# A nanobody against ribosomal protein uL29, substitution by substitution

The starting design was a nanobody set against the helices of uL29, a protein of the bacterial large ribosomal subunit. All structures and binding outcomes described here were predicted by a model rather than measured.

Target sequence: MDPKELRELSISELRDKHKEYKEELFNLRFQNAIGQLSNSGRIREVKKTIARILTIITEKEAGMERAEARR

Starting nanobody: QVQLVESGGGMVQPGGSLRLSCAASGFTVSDYTMSWVRRAPGKGPEWVSDIIQGTGKTYYADSVKGRFTISRDNAKNTLYLQMNSLKPEDTALYYCVKEDLGDPRPDESWGQGTQVTVSS

This is the structural model for those sequences.
Amino acid sequence: MDPKELRELSISELRDKHKEYKEELFNLRFQNAIGQLSNSGRIREVKKTIARILTIITEKEAGMERAEARR
Amino acid sequence: QVQLVESGGGMVQPGGSLRLSCAASGFTVSDYTMSWVRRAPGKGPEWVSDIIQGTGKTYYADSVKGRFTISRDNAKNTLYLQMNSLKPEDTALYYCVKEDLGDPRPDESWGQGTQVTVSS
Repeated sequence: MDPKELRELSISELRDKHKEYKEELFNLRFQNAIGQLSNSGRIREVKKTIARILTIITEKEAGMERAEARR
Repeated sequence: QVQLVESGGGMVQPGGSLRLSCAASGFTVSDYTMSWVRRAPGKGPEWVSDIIQGTGKTYYADSVKGRFTISRDNAKNTLYLQMNSLKPEDTALYYCVKEDLGDPRPDESWGQGTQVTVSS
């Protein structure tokens, strides 16, 4: 998923996407372990997407905490 | 060689508690994001919880928030999942997973799983 598209999502939507990608990654790793993975490039893409999602969630949470503290 | 060994599963009544352990060797648990993933019979995998490399920040699936706690003991190189208020829908094979999100190669580091069965 495009980083710009991810940044448009809410924290709740990002957590849902995180869950979906983590589950996909686990399936891909299982398929690889039994020799059935034909799309090894997908593991790389999913890992990058998870890392991006976690970064964006952290940025959004930091912004919310900063706004709360300024009150 | 990287190795993960899950333990601590068992049969428990609804409302009960269990603590799962994942003993790690061949790497330092705090250097990697570590995850618990579960698979119920006949179902696909379900992500349960993460503890983030370095910082130790934790994340939980909505279905387990407030009931499960992920933690690590860096001195013992061990990952834990404290499961409270267990429900029949928590019945699954629980896997400990090592994540290396910066490495594009397949990560083969996951354990054999430990069975958790919640039934009256």

Numbering runs sequentially along each chain and follows no antibody scheme. The nanobody's framework residues Val37, Pro45 and Tyr95 lay against target Phe26. From CDR2, Asp50 paired with target Lys22 and Ile52 rested on Leu54, while CDR3 reached across target Arg29, Lys47 and their neighbours. Each trial was compared with its parent, the best design up to that point.

## 1. E99Q/E108Y

The CDR3 pair E99Q/E108Y was predicted to be damaging. Binder Glu99 had formed salt bridges with target Lys22 and Arg29, while Glu108 only grazed Arg29. The variant could not be placed reliably. Removing negative charge beside basic residues was a plausible cause, but the two substitutions could not be judged separately.

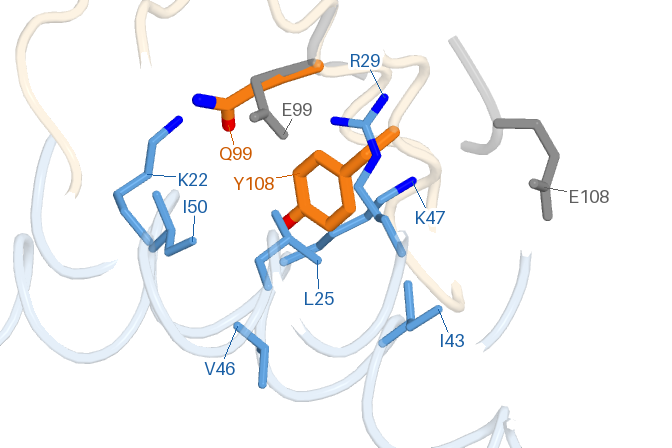
E99Q/E108Y laid onto the parent's pose near target Lys22, Arg29 and Lys47, with old side chains gray, new ones orange and target residues blue. Only one of the repeated predictions is pictured each time, with dashes for its possible hydrogen bonds; the discussion ignores those that don't recur across predictions.

## 2. K98R

K98R, in CDR3, was predicted to be neutral, and the parent stayed. Lysine had scarcely reached target Arg29, whereas the arginine variant made a backbone hydrogen bond to it. The swap preserved charge, and the added bond brought no evident gain.

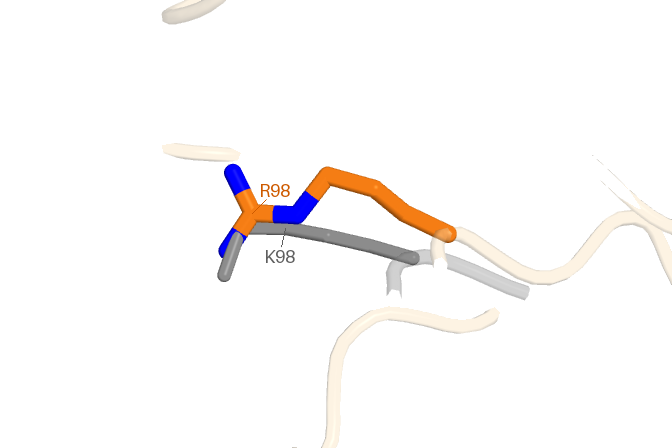
K98R, with no target residue near enough to be drawn.

## 3. D100N/L101Y

D100N/L101Y came out ahead in the prediction and became the parent. In CDR3, Asn100 made a backbone hydrogen bond to target Lys47, which aspartate had only brushed. Binder Leu101 had lain against target Lys47, Ile50 and Ala51; tyrosine traded Ala51 for Leu54 and hydrogen-bonded to Lys22. Either substitution, or both, could have supplied the gain.

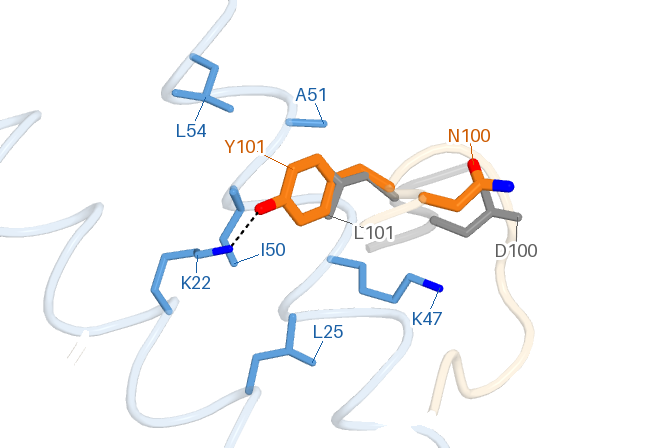
D100N/L101Y with target Lys22, Lys47, Ile50, Ala51 and Leu54.

## 4. Y59W

The CDR2 substitution Y59W was predicted to be tolerated, without advantage, and was not kept. Tyrosine had made glancing contact with target Ile57 and Glu61, while the larger tryptophan covered Arg15, His18, Leu54 and Ile57. Binder Tyr95 lost its contact with target Phe26, which may have offset this.

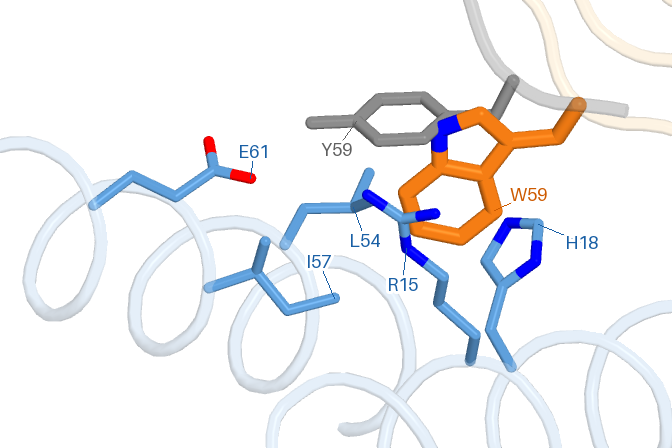
Y59W with target Arg15, His18, Leu54, Ile57 and Glu61.

## 5. E108F

With E108F, the nanobody was less likely to bind, by the model. No dependable pose emerged. Although binder Glu108 had only skimmed target Arg29, charges attract at a distance, so an acid may have suited this spot better than a nonpolar ring.

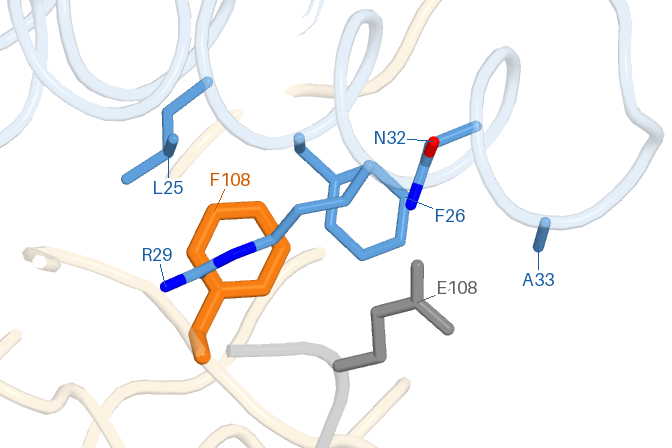
E108F laid onto the parent's pose near target Phe26, Arg29 and Asn32.

## 6. D107L

D107L left the prediction about level, so the parent was retained. This CDR3 aspartate had been at the edge of contact with target Lys47, and leucine found no steady partner. The backbone hydrogen bond from binder Asn100 to Lys47 also disappeared, suggesting that it was dispensable.

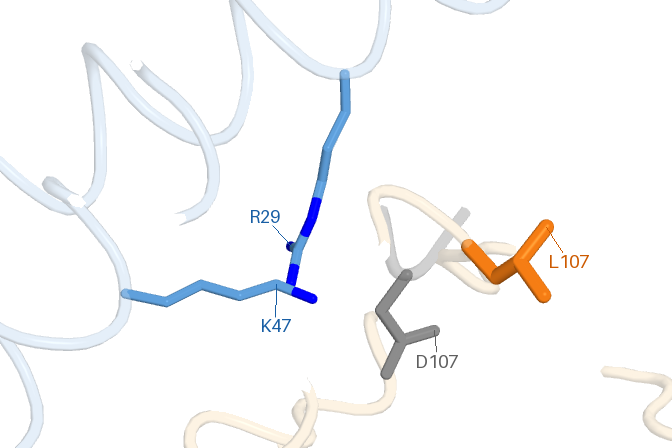
D107L with target Arg29 and Lys47.

## 7. Y101I

The predicted effect of Y101I was strongly positive, and it was carried forward. Tyrosine's hydrogen bond to target Lys22 and its packing against Lys47, Ile50 and Leu54 gave way to light contact with Lys47, Ala51 and Leu54.

Those local losses did not explain the gain, but the pose also shifted. Binder Pro45 moved from target Phe26 and Asn27 to Phe30, binder Trp47 left His18 and gained Phe26, and binder Thr58 made a backbone hydrogen bond to Arg15. The smaller, branched side chain may have let the whole nanobody settle more favorably.

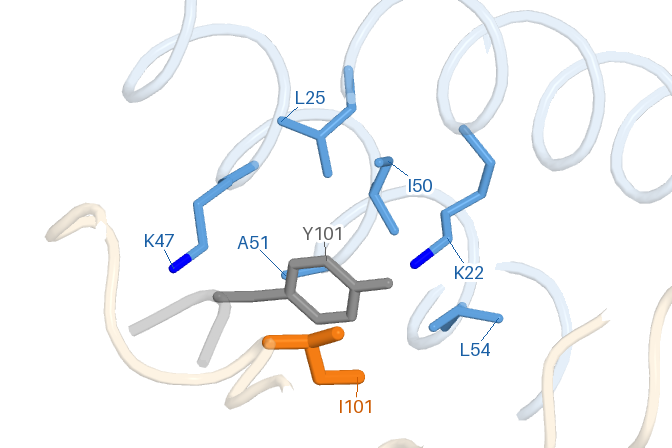
Y101I with target Lys22, Lys47, Ile50, Ala51 and Leu54.

## 8. I52G

I52G was predicted to be severely deleterious. The CDR2 isoleucine had rested on target Leu54, and with glycine the model found no convincing placement. Glycine removes the hydrophobic side chain and loosens the backbone, and either effect could have mattered.

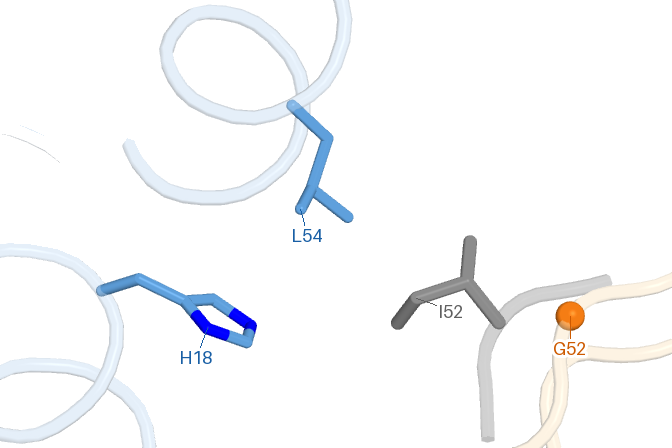
I52G with target His18 and Leu54.

## 9. R105Y

R105Y, in CDR3, came out far behind in the prediction. Its backbone hydrogen bond to target Lys47 survived, but binder Pro104 lost contact with target Lys48, and binder Asp107 lost the salt bridge it made to Lys47 in this parent. Framework Arg39 gained contact with target Phe30. Arginine at 105 may therefore have helped indirectly, by supporting the loop's shape.

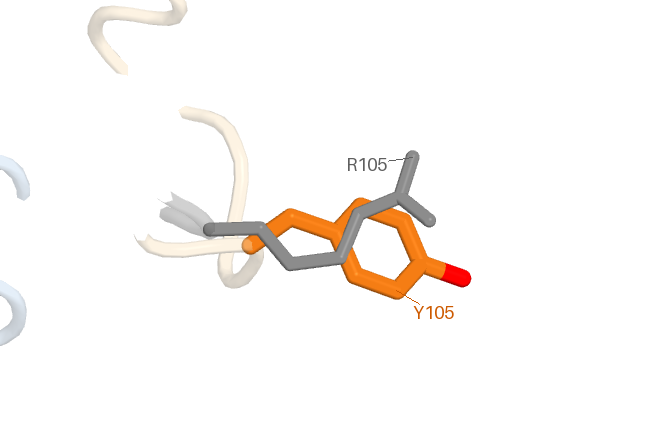
R105Y, with no target residue within drawing distance.

## 10. Y59F

Y59F was predicted to be advantageous and gave the next parent. In the shifted pose, binder Tyr59 already lay against target Arg15, His18 and Leu54. Phenylalanine kept these and added Ile57, while binder Ile101 gained packing against target Ala51. Dropping the hydroxyl probably let the ring fit this partly hydrophobic patch more closely.

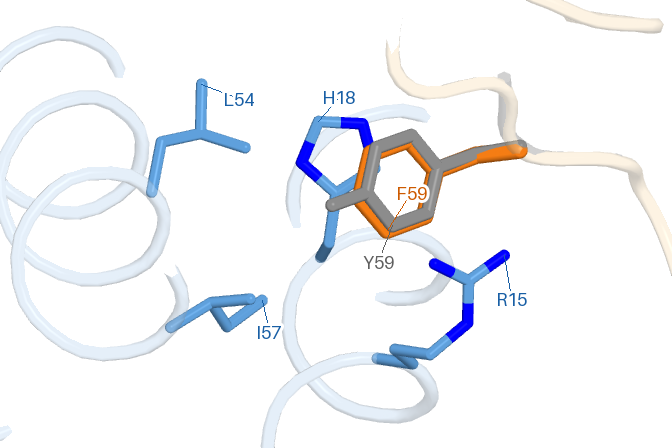
Y59F with target Arg15, His18, Leu54 and Ile57.

## 11. E99M

E99M made binding far less likely, by the model. Binder Glu99 had formed salt bridges with target Lys22 and Arg29 and leaned against Phe26 and Arg29. Methionine offers similar reach without charge, and the variant had no reliable pose, pointing to the charge as the important feature.

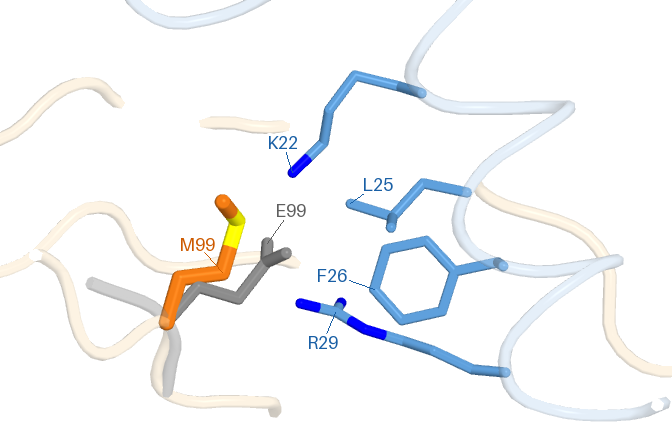
E99M laid onto the parent's pose near target Lys22, Leu25, Phe26 and Arg29.

## 12. E108Y

On its own, E108Y had a strongly negative predicted effect. In this parent, binder Glu108 both lay against target Arg29 and formed a salt bridge with it. Tyrosine kept the packing and added contact and a hydrogen bond with target Asn32, but lost the ion pair. Binder Pro45 and Trp47 also reverted to their earlier partners, so the salt bridge may have helped hold the shifted pose.

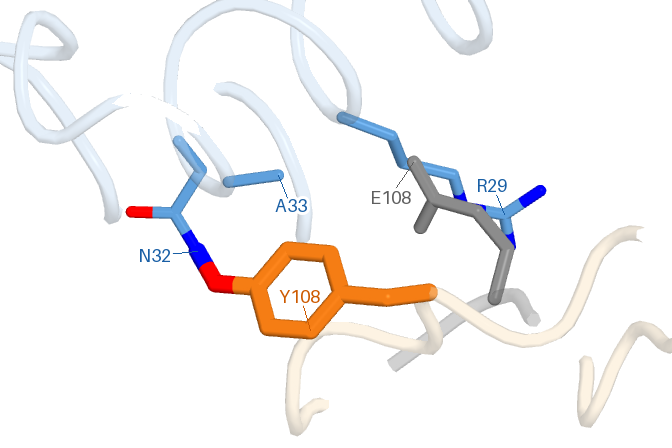
E108Y, with the parent laid onto the new pose, near target Arg29, Asn32 and Ala33.

## 13. F59Y/E108D

F59Y/E108D was predicted to be highly damaging. It altered both the ring lying on target Leu54 and Ile57 and the acid paired with Arg29, leaving no trustworthy pose. Aspartate retains the charge but may have been too short. Because tyrosine at 59 had already ranked below phenylalanine, E108D could not be assigned the blame alone.

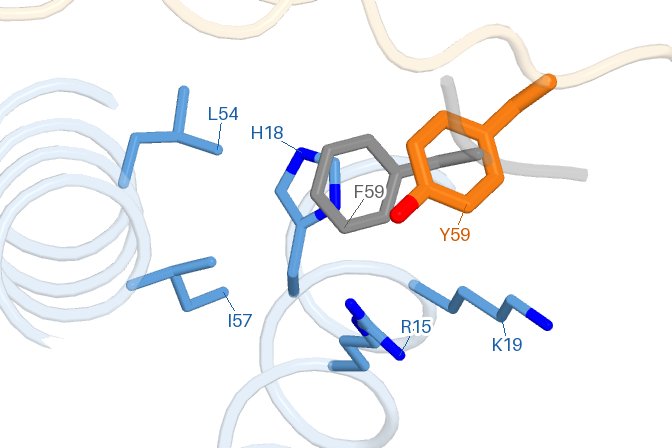
The F59Y substitution with target Arg15, His18, Lys19, Leu54 and Ile57.

## 14. E99D

E99D was predicted to be neutral and was not adopted. The shorter acid kept the salt bridge to target Arg29 and exchanged Lys22 for Lys47. It gave up glutamate's packing, and binder Asp50 and Ile101 lost some too. Among several basic residues, negative charge apparently mattered more than the exact partner.

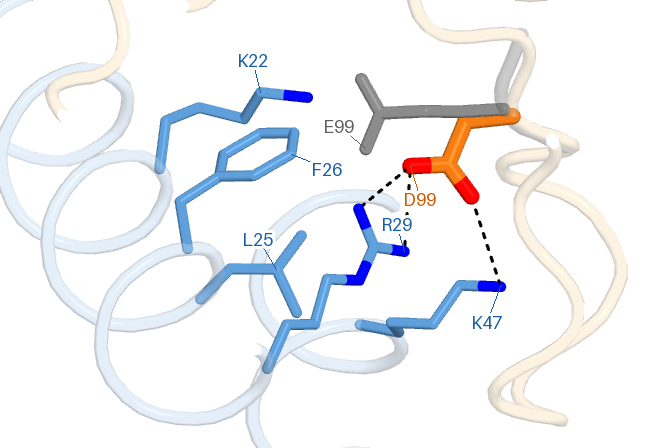
E99D with target Lys22, Phe26, Arg29 and Lys47.

## 15. F59Y/E108Y

The combination F59Y/E108Y fell far behind in the prediction. It restored the hydroxyl beside target Ile57 and removed the acid facing Arg29, and the model could not settle on a pose. This agreed with the separate comparisons at each position.

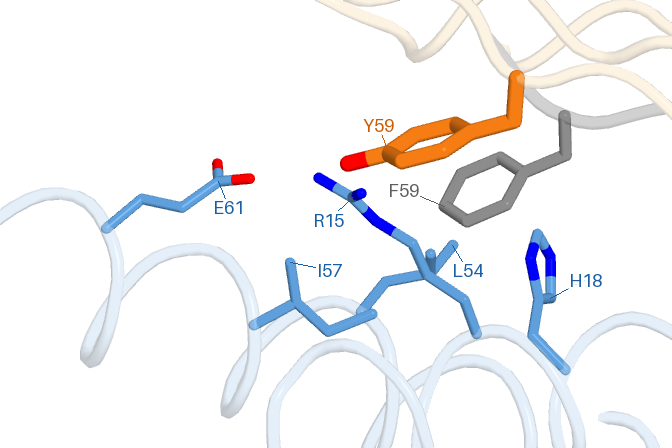
The F59Y substitution with target Arg15, His18, Leu54, Ile57 and Glu61.

## 16. E99W

E99W was predicted to be strongly deleterious. Tryptophan cannot reproduce glutamate's salt bridges to target Lys22 and Arg29, and no credible placement was found. Bulk may have contributed, though lost charge would account for both this result and that of methionine.

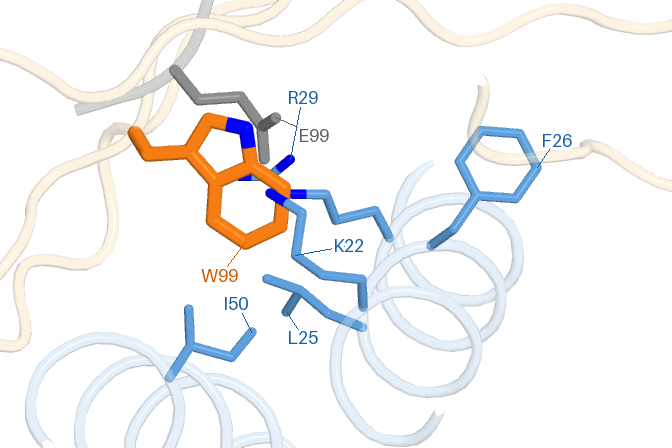
E99W laid onto the parent's pose near target Lys22, Phe26, Arg29 and Ile50.

## What this target wants from a binder

The best design was that of trial 10, carrying Y59F/D100N/L101I relative to the start. It came out far ahead of the starting design in the prediction, with a confidently modelled interface.

Final nanobody: QVQLVESGGGMVQPGGSLRLSCAASGFTVSDYTMSWVRRAPGKGPEWVSDIIQGTGKTFYADSVKGRFTISRDNAKNTLYLQMNSLKPEDTALYYCVKENIGDPRPDESWGQGTQVTVSS

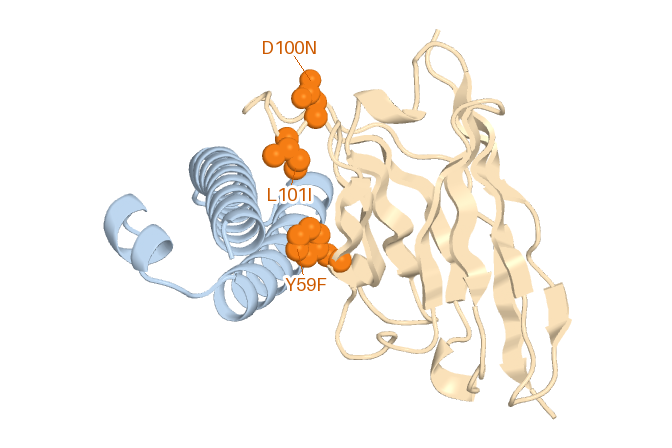
The whole final complex, with the target pale blue, the binder pale orange and the side chains of Y59F/D100N/L101I as orange spheres.

The predictions favored acids facing the target's basic residues. Binder position 99 accepted glutamate or aspartate, and 108 did best as glutamate, both pairing with target Arg29. They also favored hydrophobic side chains along the target helix from Ile50 to Ile57: isoleucine at binder position 52, phenylalanine over tyrosine at 59, and isoleucine over tyrosine at 101. Framework Val37, Trp47 and Trp110 surrounded target Phe26, and binder Asp50 paired with Lys22, although these positions were never varied.

The predictions disfavored uncharged residues at 99, aromatic rings at 108, glycine at 52 and tyrosine in place of Arg105. Extra local contacts were an unreliable guide, so each substitution was best judged by how the whole nanobody sat afterwards.